# Nanobody against a PTS sugar transporter subunit IIA: mutation walkthrough

The target is a PTS sugar transporter subunit IIA from Bacillota, part of the relay that passes phosphate along during bacterial sugar uptake.

Target sequence: MFELFKKSKKVDMNIYSPVDGYCEAITKCSDGVFSSKMMGDGFLIQPTENIIKSTCDGEIQMIFPSKHAVGIKMKDGLEVMIHIGIDTVKLNGQGFKQLIKPNTKVQIGTPLIELDMDYLQSQDIDLSVIVVMSNEVNGSYQIENLNKKVEAGMRIIKRE

The binder is a nanobody of 126 residues, numbered sequentially along the chain.

Starting binder sequence: EVQLVESGGGLVQAGDSLRLSCTASGRIFSFSAMAWFRQAPGKEREFVSVIGWSGGSTDYADSVRGRFSISADSAKNTVYLQMNSLKPEDTAVYYCAVILLPYYRGGTYRGEKYHWGQGTQVTVSS

Co-folded model of the target and the binder:
Amino acid sequence: MFELFKKSKKVDMNIYSPVDGYCEAITKCSDGVFSSKMMGDGFLIQPTENIIKSTCDGEIQMIFPSKHAVGIKMKDGLEVMIHIGIDTVKLNGQGFKQLIKPNTKVQIGTPLIELDMDYLQSQDIDLSVIVVMSNEVNGSYQIENLNKKVEAGMRIIKRE
Amino acid sequence: EVQLVESGGGLVQAGDSLRLSCTASGRIFSFSAMAWFRQAPGKEREFVSVIGWSGGSTDYADSVRGRFSISADSAKNTVYLQMNSLKPEDTAVYYCAVILLPYYRGGTYRGEKYHWGQGTQVTVSS
């Protein structure tokens, strides 16, 4: 029996931009619940594209009935929430098209929600896409690429 | 399904302190807030205090700020409300709530979905 049959596989535990746009610190959010980090630390993207994609490898835990928010659980138990726009629950799902089923494994870049940008822009709403680490983070992390233009799949949170 | 049980209410004198507890059975999602509301006779239910379940940030109604303190013990699935310097106007039924996807609007915290406790009576005599 050969003594060397194990292989090491790194699991990417970082968190990436869900959409093309302008990246800002979570403290710039117009909603005090998010800007106070009541829901956790994170970032926001002012989107320039209409497909919201997974920020991480994991499993879809929940897609909210209004389709404005998605919860993803990573392998280490970190829960990431993607919240699309401010006060968008009031739209009752209008302007959001679900592209993925709950309890589905996803990877960075998997399409989740399609936005009707014309409709949403007509509603005089803040369309900031908010990403938060909504439970306790194992280990340290750094938030990168703030205050610049980013593309979907660009790393924003480096986890150690 | 989350079920909430409040305890710790009672009759106290003005100036006294009282500590309320609310224990949840079932899973509380990390994107939740735990909150206290109260309802005096003939009045609408009003916001008292809130804490982010995982983030720990807190907020208070102006009428209780500096006197009340909210805290959580996630290991026990429990939230507390420490009420100091109680006044007769604090007399109410106090309700614990879990608020899923909370937001602030109209002077209060609202959400996608609520789970409410049955309430506990606090009576402050002068």

Every structure and every binding outcome on this page comes from a structure prediction model; nothing here has been measured.

The starting site on the target is a greasy patch with a polar rim. V33, M38, M39, M62, F64, M81 and V89 supply the hydrophobic surface, while E79, H83, S134 and N135 add charge and polarity. In the binder's CDR1, F31 packs against M62, F64 and M81, and S30 hydrogen-bonds to E79 and S134. In CDR2, V50 and S57 meet M38. In CDR3, L100 and L101 cover F64, Y103 packs on V89, and Y109 sits on V33 and M38.

Each step tests mutations on the working design, meaning the best design so far.

## 1. A33F + R105H

A33F + R105H on the binder: predicted binding is down vs. the working design, which stays as it is. A33, in CDR1, only grazes target M39, and R105, in CDR3, only grazes D87. The model settles on no reliable pose for the variant, so its new contacts can't be read. One possible reason is that the bulky phenylalanine fits poorly in a spot that held a small alanine.

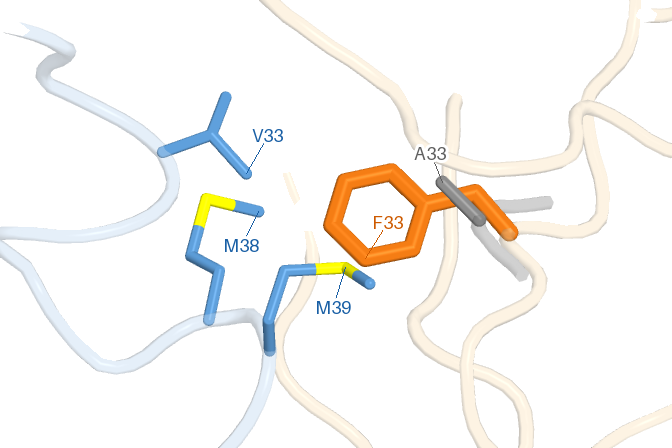
Close-up of A33F with target residues V33, M38 and M39; the old side chain is gray, the new one orange and the target's residues blue. The close-ups each come from a single predicted structure, whose polar contacts are dashed; the discussion ignores those that don't recur across predictions.

## 2. S57K + L101P

With S57K + L101P, this binder is predicted to grip the target worse, and the working design is kept. S57, in CDR2, hydrogen-bonds through its side chain to the backbone of target S36 and packs on M38. L101, in CDR3, covers F64, M81 and H83. With no dependable pose for the variant, the loss can't be assigned to either mutation. Proline's rigidity may disturb the CDR3 loop.

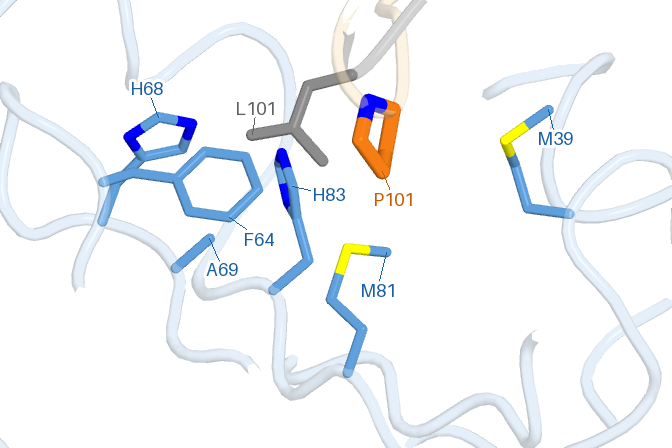
Close-up of L101P with target residues M39, F64, H68, A69, M81 and H83.

## 3. F31N + A33P

Variant F31N + A33P -> predicted affinity loss, and a large one; the working design stands. F31 is the CDR1 aromatic lying on target M62, F64 and M81, and A33 is its lightly touching neighbour. The variant's pose is too uncertain to interpret. Swapping a greasy ring for a polar amide on a hydrophobic patch probably contributes, though A33P changes at the same time.

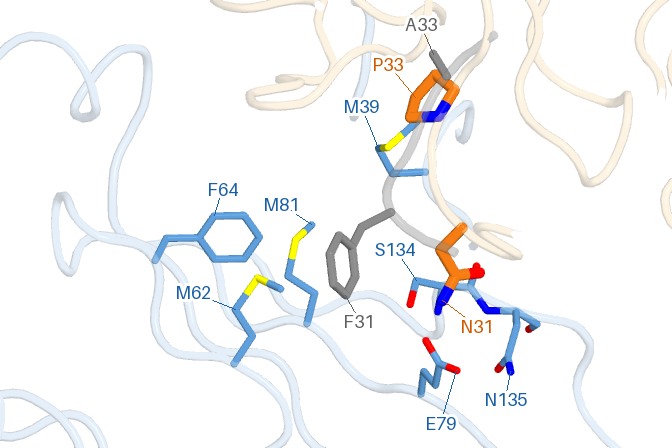
Close-up of F31N and A33P, with the variant laid onto the earlier design's pose, and target residues including M39, M62, F64, E79 and M81.

## 4. W53R + Y104I

Predicted affinity of the binder for the target following W53R + Y104I, with the working design as reference, increases. This variant becomes the working design. W53, in CDR2, has no lasting contact, and R53 merely brushes M38. In CDR3, Y104 lightly touches target D31 and V33, whereas I104 packs on G32 and V33. The greasy isoleucine plausibly suits V33, but the two mutations are not tested apart.

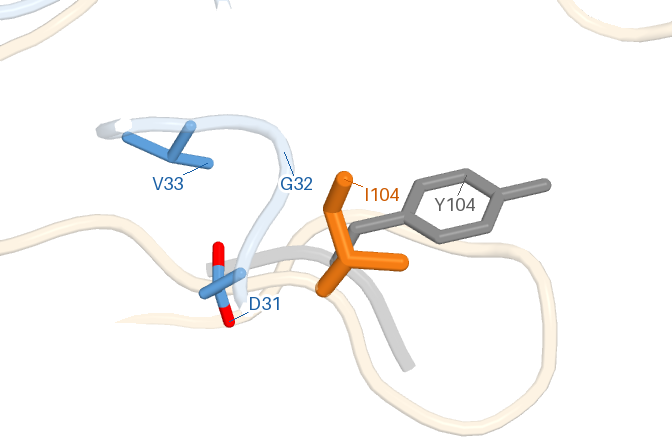
Close-up of Y104I with target residues D31, G32 and V33.

## 5. V50P + L100V

Re: V50P + L100V on this binder — it is predicted to bind the target more loosely, so the working design is unchanged. Both positions keep their main partners: residue 50, in CDR2, still packs on M38, and residue 100, in CDR3, still packs on F64. R105 even gains a salt bridge with target D87, while S30 loses its packing on N135. These contacts don't clearly explain the drop; valine's smaller surface against F64 may play a part.

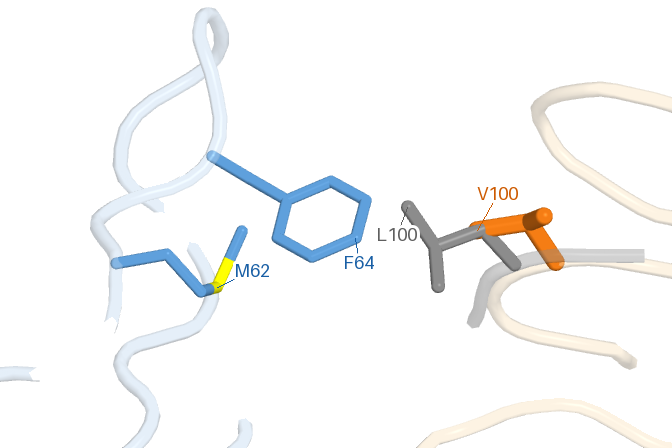
Close-up of L100V with target residues M62 and F64.

## 6. S30T + T58A

If this binder is edited by S30T + T58A, it is expected to bind the target just as strongly. The working design is not replaced. In CDR1, T30 keeps the hydrogen bonds to target E79 and S134 and adds packing on E79. In CDR2, T58 only skims M38, and A58 has no steady contact. Threonine carries the same hydroxyl as serine, which probably explains why so little changes.

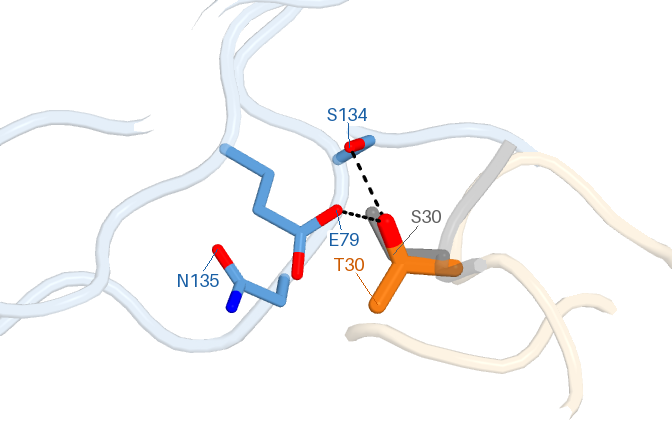
Close-up of S30T with target residues E79, S134 and N135.

## 7. A33G + Y103H

A33G + Y103H on the binder: predicted binding is far down vs. the working design, which remains in place. A33 sits lightly against M38, and Y103, in CDR3, packs its ring on target V89. No trustworthy pose emerges for the variant. Histidine is smaller and more polar than tyrosine, so it may cover V89 less well, but A33G could be just as responsible.

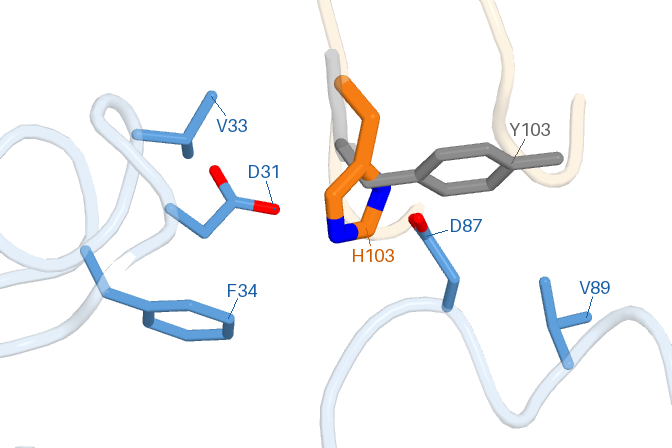
Close-up of Y103H with target residues D31, V33, F34, D87 and V89.

## 8. A33I + S57K

With A33I + S57K, this binder is predicted to grip the target better, and it becomes the working design. In CDR1, I33 now packs on M38, where A33 only touched it. In CDR2, K57 gives up the S57 hydrogen bond to S36 but packs on K37 and M38. R105 also forms a salt bridge with target D87. The added greasy surface at 33 is a likely help, though the pair is not separated.

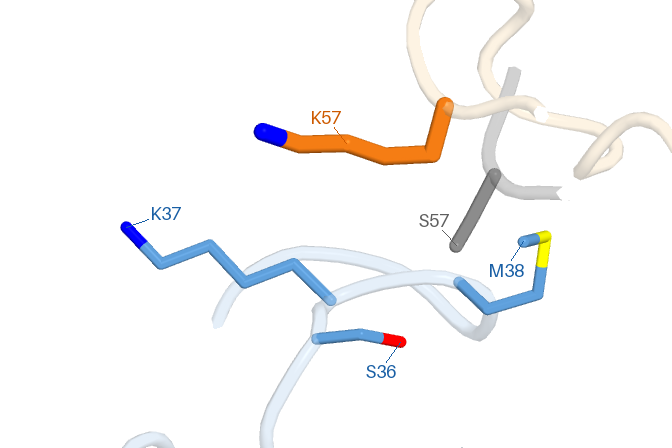
Close-up of S57K with target residues S36, K37 and M38.

## 9. S30D + K113Y

Variant S30D + K113Y -> predicted affinity loss; the working design carries on. S30 hydrogen-bonds to target E79 and S134. D30 instead forms a salt bridge with K73, but its negative charge lies close to that of E79. Y113, in CDR3, just grazes P65, where K113 had no steady contact. Repulsion between D30 and E79 may outweigh the new salt bridge.

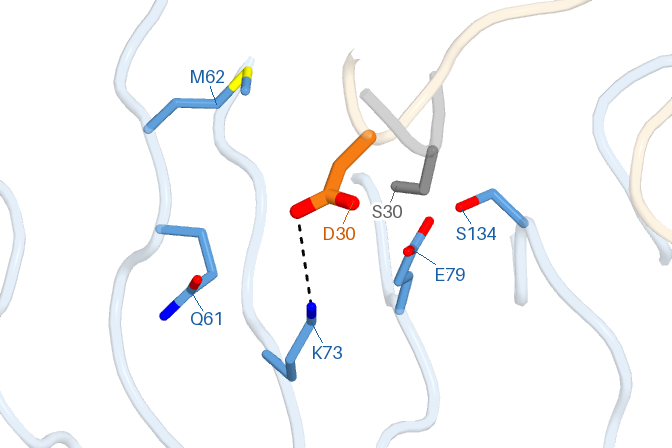
Close-up of S30D with target residues Q61, M62, K73, E79 and S134.

## 10. V50S + S54T

Predicted affinity of the binder for the target following V50S + S54T, with the working design as reference, decreases. The working design holds. In CDR2, V50 packs on target M38, while S50 scarcely reaches it. Nearby, S54 has only light contacts, and T54 packs on N135. Serine is smaller and more polar than valine, a plausible reason for the weaker result beside a methionine.

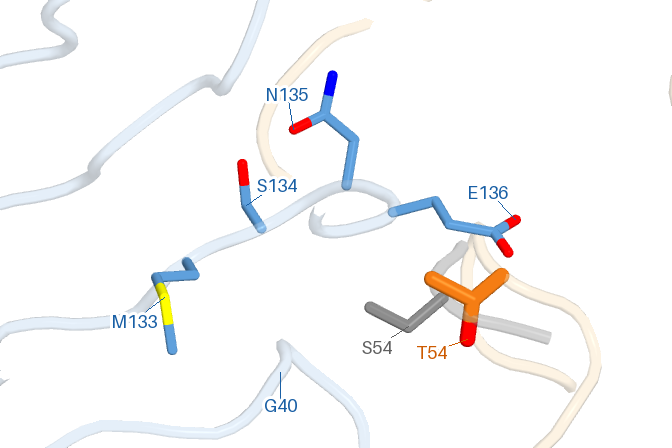
Close-up of S54T with target residues G40, M133, S134, N135 and E136.

## 11. I28A + L101G

Re: I28A + L101G on this binder — it is predicted to bind the target more tightly and becomes the working design. Residue 28, in CDR1, has no steady contact before or after. In CDR3, L101 packs on F64, while G101 only skims F34, M39, M81 and H83. The whole pose shifts: F31 now packs on target Q61 and I72, and its backbone hydrogen-bonds to E79. Less bulk at 101 may permit this shift, but I28A could also contribute.

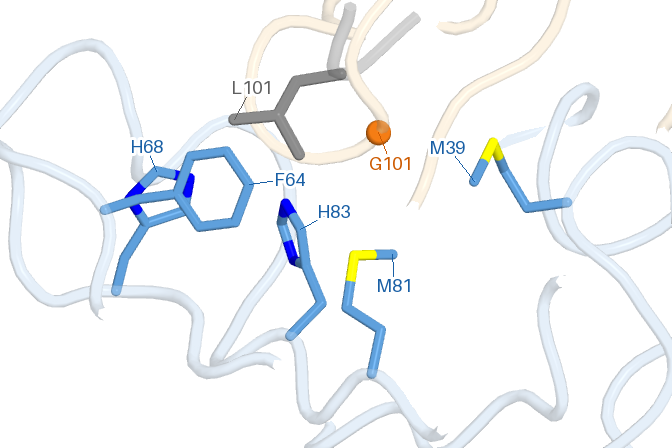
Close-up of L101G with target residues M39, F64, H68, M81 and H83.

## 12. F31Y + G101E

If this binder is edited by F31Y + G101E, it is expected to bind the target less strongly, and the working design stays. F31 packs on a broad patch from Q61 and M62 to V80 and M81. Y31 lands elsewhere, on F34, M39, F64, M81 and H83, with a hydrogen bond to H83. E101 packs on F64 and hydrogen-bonds to H68. These new polar contacts apparently don't repay the lost arrangement, in which S30 also hydrogen-bonded to E79.

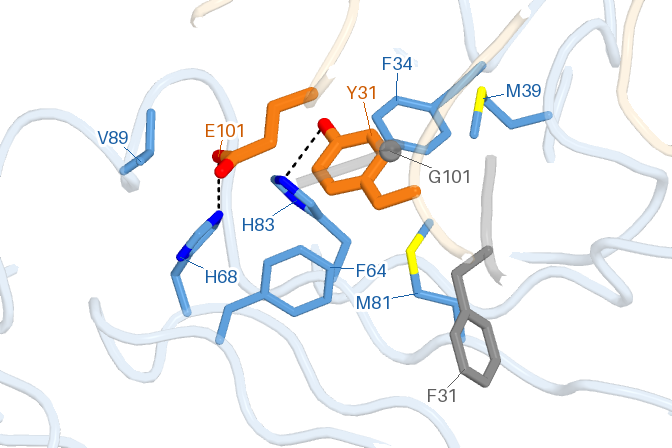
Close-up of F31Y and G101E with target residues including F34, M39, F64, H68 and H83.

## 13. G55D + G107A

G55D + G107A on the binder: predicted binding is far down vs. the working design, which is retained. Both glycines hydrogen-bond through their backbones, G55 in CDR2 to target E136 and G107 in CDR3 to D31. Both bonds disappear: D55 has no steady contact, and A107 only brushes D31, G32 and V33. An acidic side chain near E136 is a likely handicap, but the share due to each mutation is unknown.

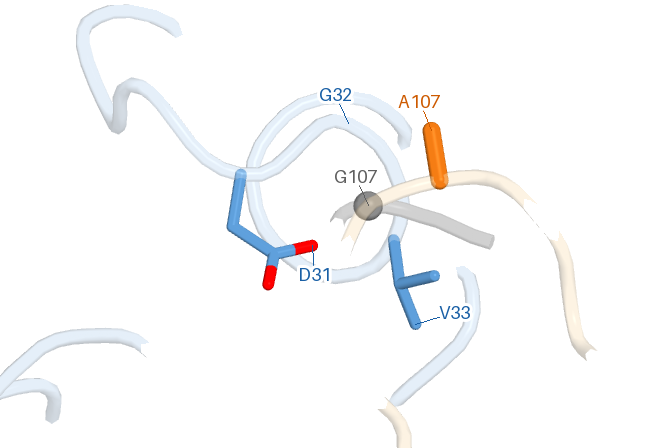
Close-up of G107A with target residues D31, G32 and V33.

## 14. S30Y + Y109T

With S30Y + Y109T, this binder is predicted to grip the target much worse, so the working design is untouched. Y30 packs on E79 but loses the S30 hydrogen bond to it. In CDR3, Y109 packs on V33 and M38, while T109 keeps only V33. F31 also loses its contacts with Q61 and I72. Threonine's smaller surface probably costs some packing, though the two changes can't be told apart.

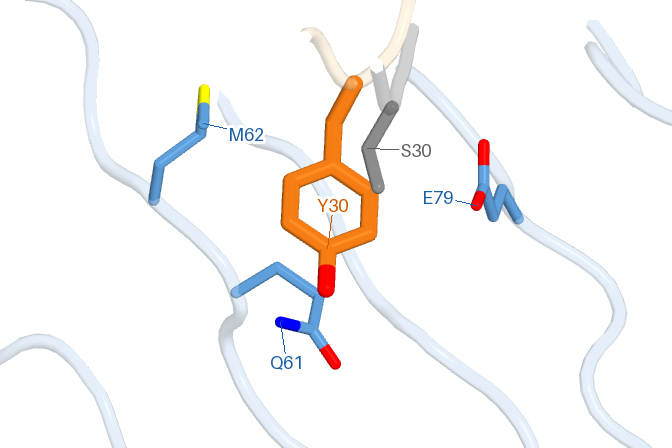
Close-up of S30Y with target residues Q61, M62 and E79.

## 15. F31R + G101F

Variant F31R + G101F -> predicted affinity loss, again a large one; the working design does not change. F31 packs on Q61, M62, G71, I72, E79, V80 and M81, while G101 makes only light contacts. The variant gives no pose firm enough to read. Placing a charged arginine where a greasy ring meets M62, I72 and M81 is a plausible problem, with G101F a possible second one.

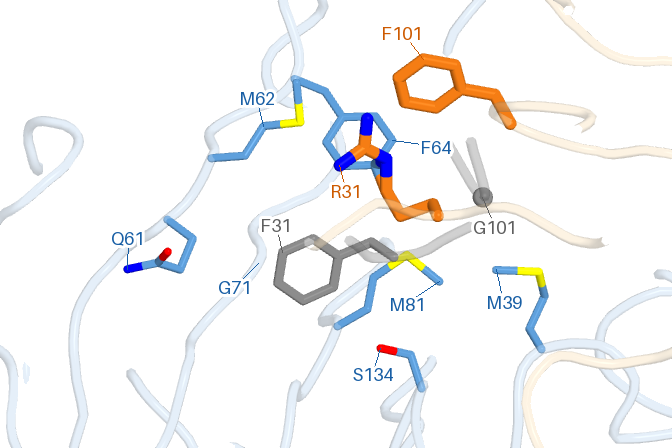
Close-up of F31R and G101F with target residues including M39, Q61, M62, F64 and M81.

## Final design

The best design overall is the one from step 11. It carries W53R, Y104I, A33I, S57K, I28A and L101G, and is predicted to bind far better than the start.

Final binder sequence: EVQLVESGGGLVQAGDSLRLSCTASGRAFSFSIMAWFRQAPGKEREFVSVIGRSGGKTDYADSVRGRFSISADSAKNTVYLQMNSLKPEDTAVYYCAVILGPYIRGGTYRGEKYHWGQGTQVTVSS

Its modelled interface is confident. R53 now forms a salt bridge with target E79, I33 packs on M38 and M39, and P102 packs on F64, A69 and M81.

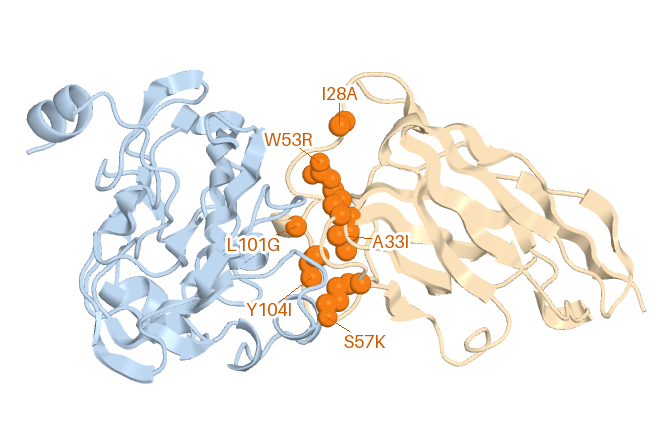
The whole final complex, with the target in pale blue, the binder in pale orange and the side chains that differ from the start as orange spheres.

## What this target wants from a binder

The predictions favor a greasy core with a polar edge. Position 31 carries much of the interface and is best left as phenylalanine: asparagine, tyrosine and arginine all do worse, each alongside another mutation. Position 33 does well with isoleucine against M38 and M39, whereas phenylalanine, proline and glycine all appear in losing pairs. Valine at 50 is favored over proline or serine, and isoleucine at 104 suits V33. Tyrosines at 103 and 109 are worth keeping for V89, V33 and M38.

At position 30, a small hydroxyl side chain looks right beside E79: serine and threonine are about equal, while aspartate and tyrosine fall behind. Arginine at 53 can pair with E79. Lysine at 57 is less settled, appearing in one losing pair and one winning pair.

Position 101 seems to want little bulk. Glycine is in the best design, while proline, glutamate and phenylalanine all come with losses. G55 and G107 are best left alone, since their backbones bond to E136 and D31.

Above all, avoid polar or charged replacements in the greasy core and extra negative charge near E79 or E136. Most mutations were tested in pairs, so these single-position lessons remain tentative.